Designing a minibinder against a Paenibacillus histidine phosphatase family protein

The target is a histidine phosphatase family protein from Paenibacillus.

Target sequence: MDDTATIGLIRHGITDWNVQNRAQGRSDIPLNAEGRQQAQRIAERLKKESWEIIISSPLIRARATARIIAEEISVLDIMEDQRICEIDCGHIEGTTEEERLVSWGHSWRELDLGMERYEDVAERGAQFLEEWNCPLFNCTEHL

Starting binder sequence: MRLRFRYDDFILERIEVRKFREGGRRRLTLRRLEDPTSEVEIEVDDDGTIYIESDDDDDDDDLVQIFGNFSVFVMRRNR

The predicted pose of the binder on its target:
């Protein structure tokens, strides 16, 4: 017997670094006022369906988005999981494209600047999905 | 498959995750509900090694787009 689930994928609300086109990665930048309004609008759309749980990255912009949504919809649980953080940007964190060009040149994307590898993002995503467990999938006994 | 979104126009993307066992191995499939022609398969060996396969694009690209761009998930069982 197969266990199936539906996952709604949501981006965090906008931050000032989004407005400035700065790479955020693991920097803990909070939502700005517009970002909080975006989260409210997503919550209004989500009210039209039944949801059981909200999971967010532990970064404050994701947590705040999740909390705003949770105030509007009824869920059984709210959780955090580091495996759904955005990609780690390494040394480009906090920089704009112009600053990266000054610092490293037009070929900066070819340099090893400590960015998380795409295969590592995929692997942590797969682990999250495989290990995500029992309130949602009823899978403590059936993996 | 490519997930497309804009900051001024939040798009709620929905995927279906199916977990099952086949040949004694654990498997997962992911399917985008708005475009069901693409699917990602994940197999987990007994020692926990993960294998990822996609039909359409670079195999890891769908998971990278999901887990690199979305940081809040709402979930429910489909039964």
């Amino acid at each position: 017997m197969d266990d199936t689930a539906t996952i709604g994928l949501i981006r965090h609300g906008i931050t000032d670094w989004n407005v400035q086109n700065r790479a955020q990665g693991r920097s803990d930048i909070p939502l700005n006022a517009e970002g909080r309004q975006q989260a409210q609008r997503i919550a209004e759309r989500l009210k039209k369906e039944s949801w059981e749980i909200i999971i967010s990255s532990p970064l404050i912009r994701a947590r705040a988005t999740a909390r705003i949504i949770a105030e509007e919809i009824s869920v059984l649980d709210i959780m955090e999981d580091q495996r759904i953080c955005e990609i780690d940007c390494g040394h480009i964190e906090g920089t704009t494209e112009e600053e990266r060009l000054v610092s490293w040149g037009h070929s900066w994307r070819e340099l090893d600047l400590g960015m998380e590898r795409y295969e590592d993002v995929a692997e942590r995503g797969a682990q999250f999905l495989e290990e995500w467990n029992c309130p949602l999938f009823n899978c403590t006994e059936h993996l | 498959m490519r997930l497309r979104f804009r900051y001024d126009d939040f798009i709620l993307e929905r995927i279906e995750v199916r977990k099952f066992r086949e040949g004694g191995r654990r498997r997962l499939t992911l399917r985008r509900l708005e475009d069901p022609t693409s699917e990602v398969e994940i197999e987990v060996d007994d020692d926990g090694t993960i294998y990822i396969e996609s039909d359409d694009d670079d195999d890891d690209d769908d998971l990278v787009q999901i887990f690199g761009n979305f940081s809040v998930f709402v979930m429910r069982r489909n039964r």

All structures and outcomes described here come from computation, and none from measurement.

The first mutant is L12D, in the binder's first strand, where Leu12 rests against target Gly8 and Leu46. It is predicted to bind about as well as the parent sequence, meaning the best design so far, which changes only when a mutant improves on it. Asp12 forms a salt bridge with target Arg45, which may make up for the lost hydrophobic contact.

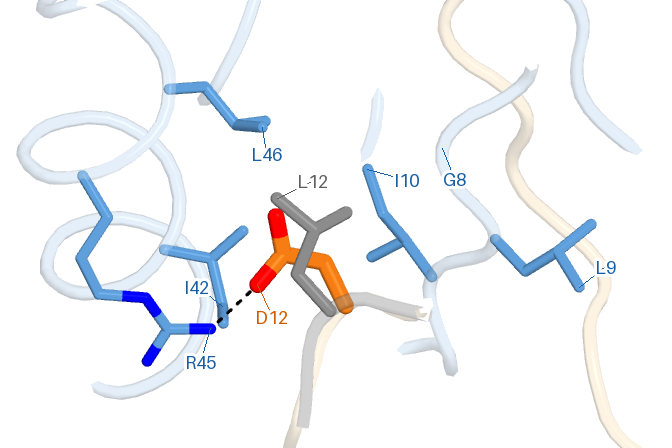
L12D near target Gly8, Arg45 and Leu46, with the old side chain in gray, the new one in orange and target residues in blue. The close-ups each come from a single predicted structure, whose polar contacts are dashed; the discussion ignores those that don't recur across predictions.

F10A shortens a binder loop residue whose ring touches target Arg11, His12, Gly13, Gln38 and Ile42. Predicted binding is essentially unchanged. Ala10 reaches only Gln38, and binder Phe5 loses contact with target Arg11, so the ring seems to contribute less than its many neighbours would suggest.

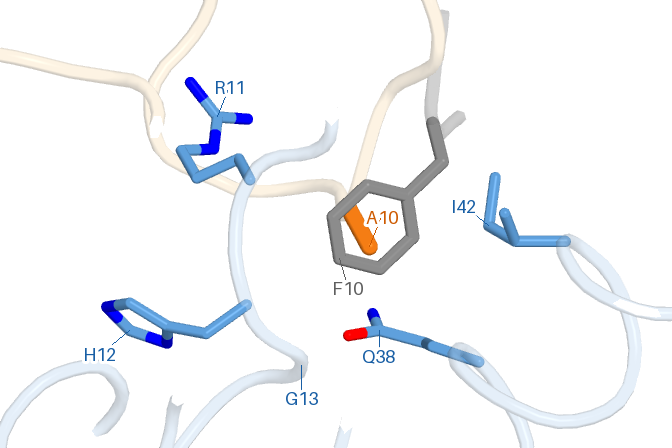
F10A beside target Arg11, His12, Gly13, Gln38 and Ile42.

In the binder's third strand, I42T puts a smaller, polar residue in place of an isoleucine that contacts target Ala126. The modelled interface neither improves nor deteriorates. Thr42 has no consistent partner on the target, and several contacts shift elsewhere. The contact with Ala126 is probably dispensable.

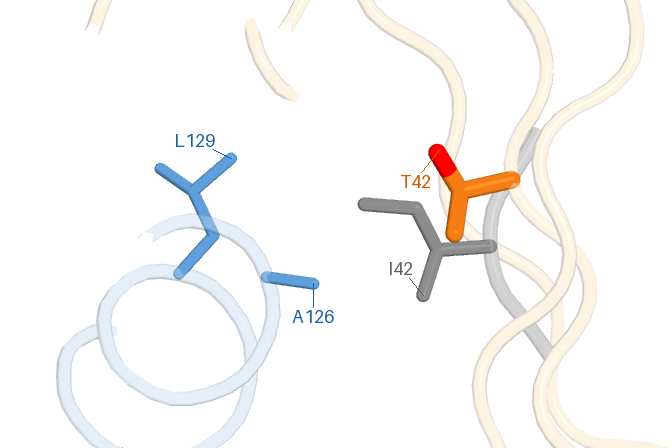
I42T with target Ala126 and Leu129.

The replacement F5L alters a binder loop residue that lies against target Arg11. This makes no appreciable difference to predicted binding. Leu5 meets the same arginine, which suggests that an aromatic ring is not required here.

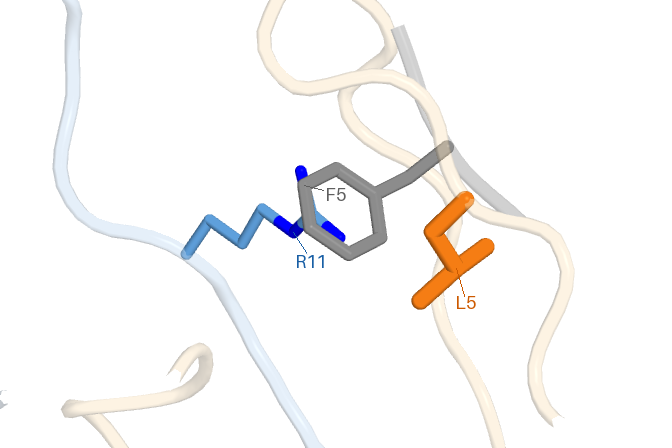
F5L next to target Arg11.

F67Y adds a hydroxyl to Phe67, which sits on the binder's helix among target Ile84, Gly125, Phe128 and Leu129. The mutant is predicted to bind worse. Tyr67 still touches Ile84 and Gly125 and hydrogen bonds to the Gly125 backbone, but it loses Phe128 and Leu129, and some binder loop contacts also disappear. The hydroxyl probably shifts the ring within a hydrophobic pocket, costing more than the hydrogen bond returns.

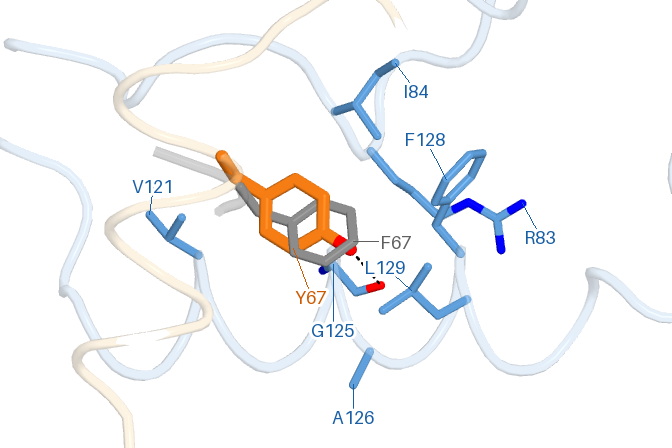
F67Y among target Ile84, Gly125, Phe128 and Leu129.

Near the binder's C terminus, N78T replaces an asparagine that pairs with the backbone of target Thr4, touches Thr4 and Ala5, and hydrogen bonds to Thr6. Binding is expected to stay about the same. Thr78 gives up Ala5 but keeps the backbone pairing and still bonds to Thr6, so either small polar side chain appears adequate.

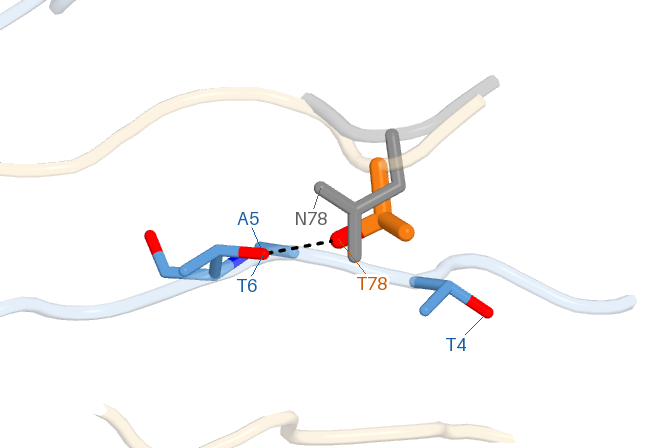
N78T alongside target Thr4, Ala5 and Thr6.

K19R changes a residue in the binder's first strand. Lys19 pairs with the backbone of target Asp3, hydrogen bonds to the backbones of Glu130 and Trp132, and touches Phe137. The modelled interface holds level. Arg19 keeps the pairing and exchanges the other interactions for a salt bridge with Asp3 and contact with target Asn133, apparently an even trade.

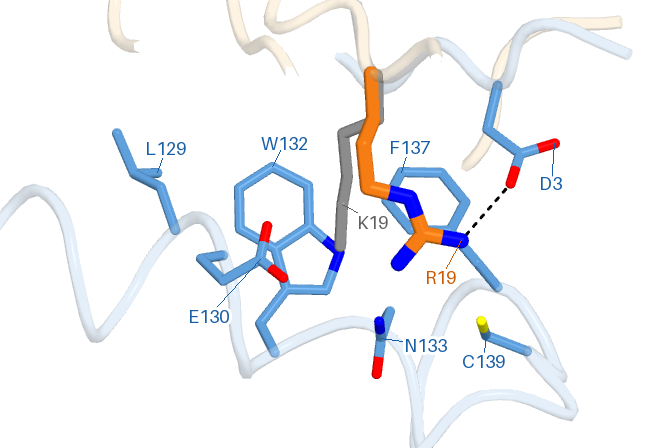
K19R with target Asp3, Glu130, Trp132, Asn133 and Phe137.

The mutant L33F enlarges a binder loop residue that only grazes target Thr6. It is predicted to bind much like the parent sequence. Phe33 makes the same marginal contact, so the position probably lies too far out for extra bulk to matter.

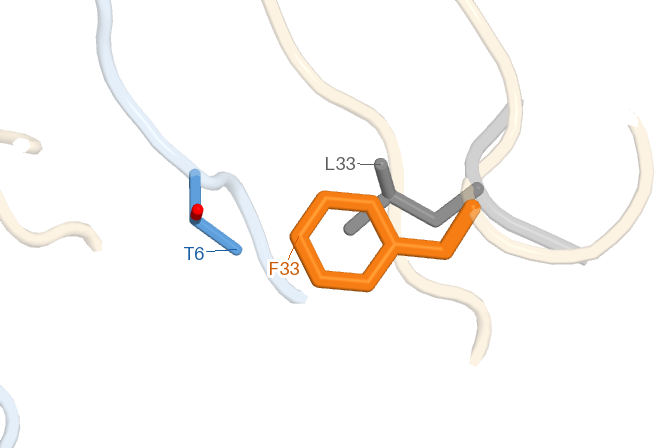
L33F near target Thr6.

R79Y replaces the binder's last residue, an arginine with no persistent contact to the target. The effect on predicted binding is negligible. Tyr79 finds no partner either, as might be expected at a loose chain end.

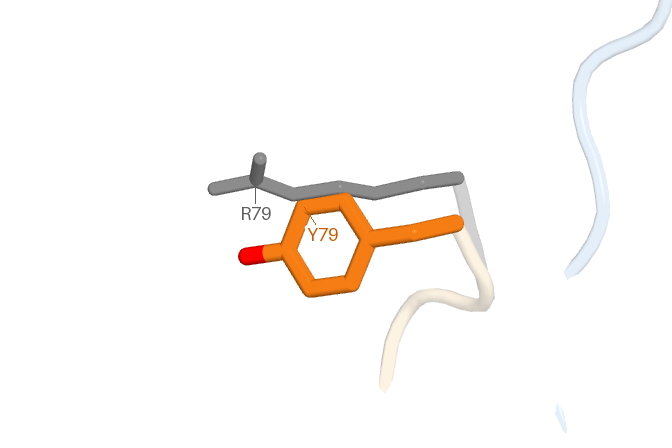
R79Y, with no target residue close enough to be drawn.

Back in the binder's first strand, R14L removes an arginine that forms a salt bridge with target Glu49. Predicted binding stays where it was. Leu14 contacts target Trp51, and nearby binder residues gain interactions while Phe5 and Tyr7 in the binder's loop lose theirs. These gains and losses plausibly cancel.

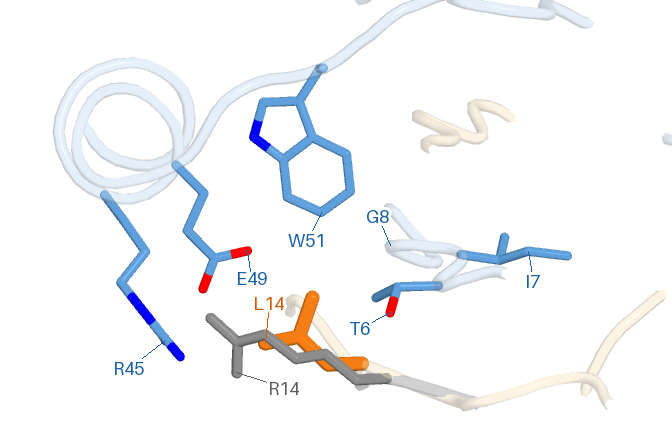
R14L with target Arg45, Glu49 and Trp51.

F67L puts an aliphatic side chain on the binder's helix, in place of the ring that touches target Ile84, Gly125, Phe128 and Leu129. The modelled interface deteriorates. Leu67 retains only Gly125, so hydrophobic character alone seems insufficient. Leucine and tyrosine both lose Phe128 and Leu129, which suggests that the pocket suits the particular size and shape of phenylalanine.

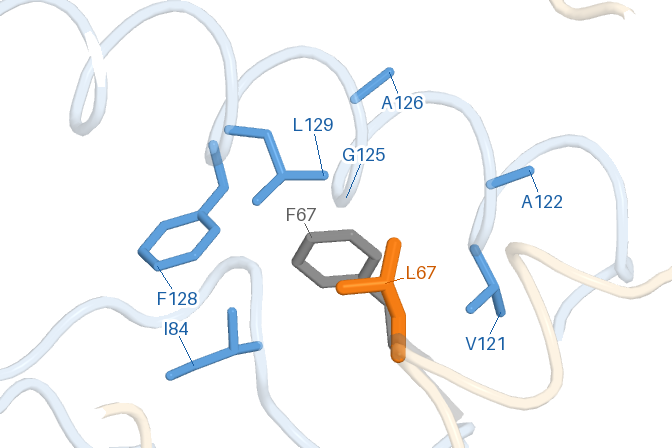
F67L among target Ile84, Gly125, Phe128 and Leu129.

In the binder's second strand, L28Y replaces a leucine lying against target Leu129 and Glu130. The replacement is predicted to improve binding, and this mutant becomes the parent sequence. Tyr28 keeps both contacts, reaches target Phe137 and hydrogen bonds to Glu130. Tyrosine likely suits this mixed surface because its ring can meet nonpolar groups while its hydroxyl serves a polar partner. Elsewhere, binder Ile11 engages target Arg11 and Ile42, binder Glu16 meets target Thr4, and binder Phe10 loses contacts.

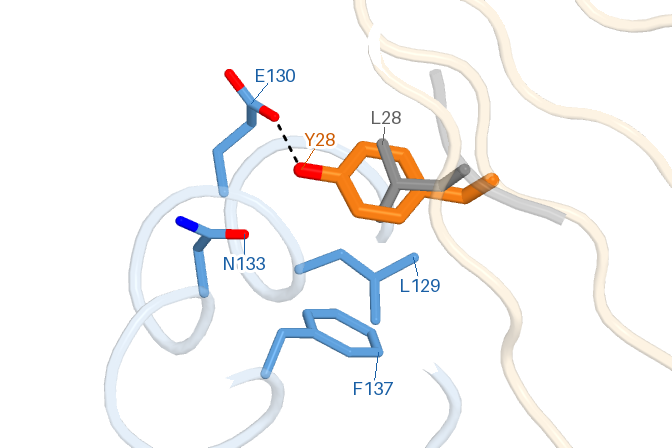
L28Y against target Leu129, Glu130, Asn133 and Phe137.

With Tyr28 in place, E16Y changes the glutamate in the binder's first strand that now touches target Thr4. This mutant is predicted to bind far worse and is discarded. Tyr16 also touches Thr4, while hydrogen bonds from binder Ile11 to target Arg11 and from binder Asn78 to target Thr4 are lost. The local contacts do not explain so large a decline.

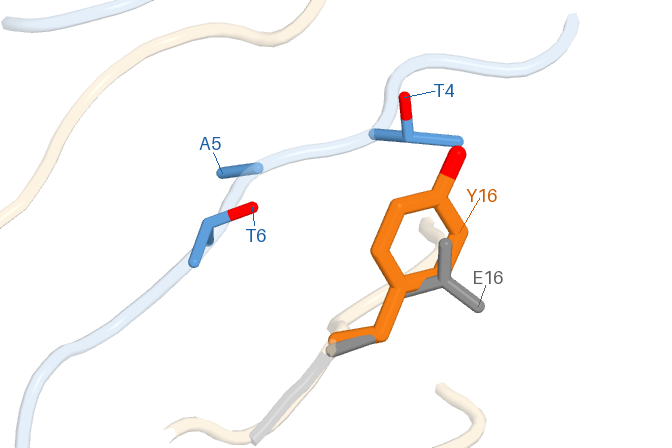
E16Y beside target Thr4, Ala5 and Thr6.

L12V shortens the leucine in the binder's first strand that contacts target Gly8 and Leu46. It is predicted to impair binding, so Leu12 stays. Val12 merely brushes target Leu9, and neighbouring binder Ile11 loses its hold on target Arg11 and Ile42. Aspartate, tested in the earlier parent sequence, also gave up the leucine's contacts but gained a salt bridge. Valine may suffer because it offers no such compensation.

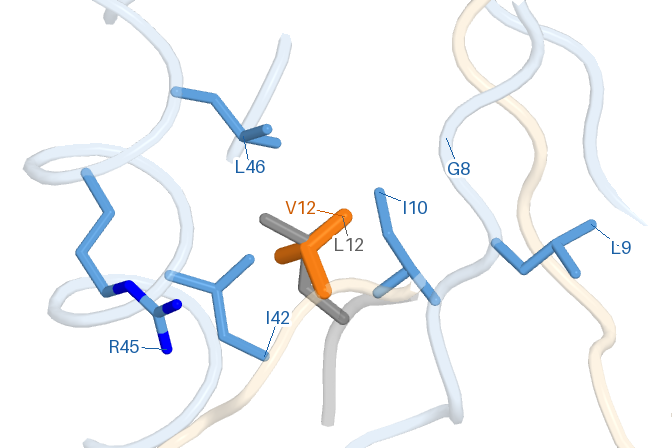
L12V near target Gly8, Leu9, Ile42 and Leu46.

K19Y places a ring at binder position 19. In the current parent sequence, Lys19 pairs with the backbone of target Asp3, hydrogen bonds to Asn133, and touches Asn133 and Phe137. The modelled interface improves, making L28Y/K19Y the parent sequence. Tyr19 keeps the pairing and both contacts, while the hydrogen bond to Asn133 now comes from binder Tyr28. Binder Ile11 and Arg77 also gain interactions. A rigid ring may cover the surface around Phe137 better than flexible lysine or arginine, although arginine was tested only without Tyr28.

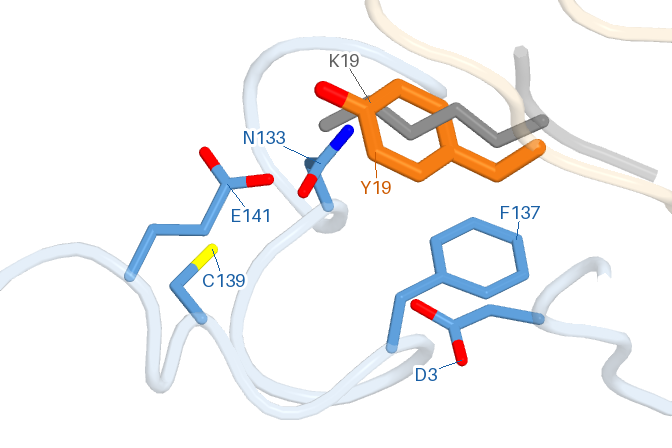
K19Y with target Asp3, Asn133 and Phe137.

F70Y adds a hydroxyl to a binder loop residue that lies over target Leu9, Ile10 and Arg11. Predicted binding is about the same, and the parent sequence keeps Phe70. Tyr70 makes the same contacts, though binder Glu13 no longer rests against target Leu9. There seems to be room for a hydroxyl here, but nothing for it to gain.

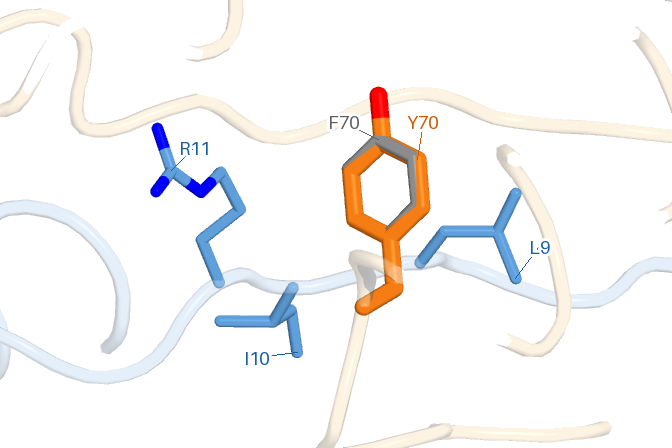
F70Y over target Leu9, Ile10 and Arg11.

The best design overall is L28Y/K19Y. It is predicted to bind far better than the starting design, and its interface is modelled with confidence.

Final binder sequence: MRLRFRYDDFILERIEVRYFREGGRRRYTLRRLEDPTSEVEIEVDDDGTIYIESDDDDDDDDLVQIFGNFSVFVMRRNR

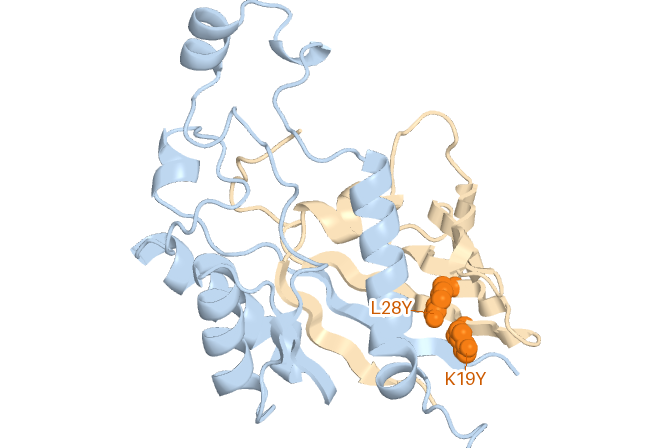
The whole final complex, with the target in pale blue, the binder in pale orange and the side chains changed by L28Y/K19Y as orange spheres.

The predictions favor a binder that pairs its strands with those of the target. Binder residues 11 to 19 make backbone hydrogen bonds along target residues 3 to 11, and binder residues 71 to 78 run between that segment and target residues 52 to 57. Binder Ile15, Val17, Val72, Phe73, Val74 and Met75 supply hydrophobic contacts there, though none was varied, so their importance is inferred from the structure alone.

On this framework, the predictions favor tyrosine at binder positions 28 and 19, both near target Asn133 and Phe137, with Tyr28 also bonding to target Glu130. They favor phenylalanine at binder position 67, against target Phe128 and Leu129, and retaining binder Glu16 and Leu12, although aspartate at 12 is tolerated in the starting design. The replacements to avoid are tyrosine or leucine at 67, valine at 12 and, above all, tyrosine at 16. Binder positions 5, 10, 14, 33, 42, 70, 78 and 79 each accept the one replacement tried with little change in predicted binding.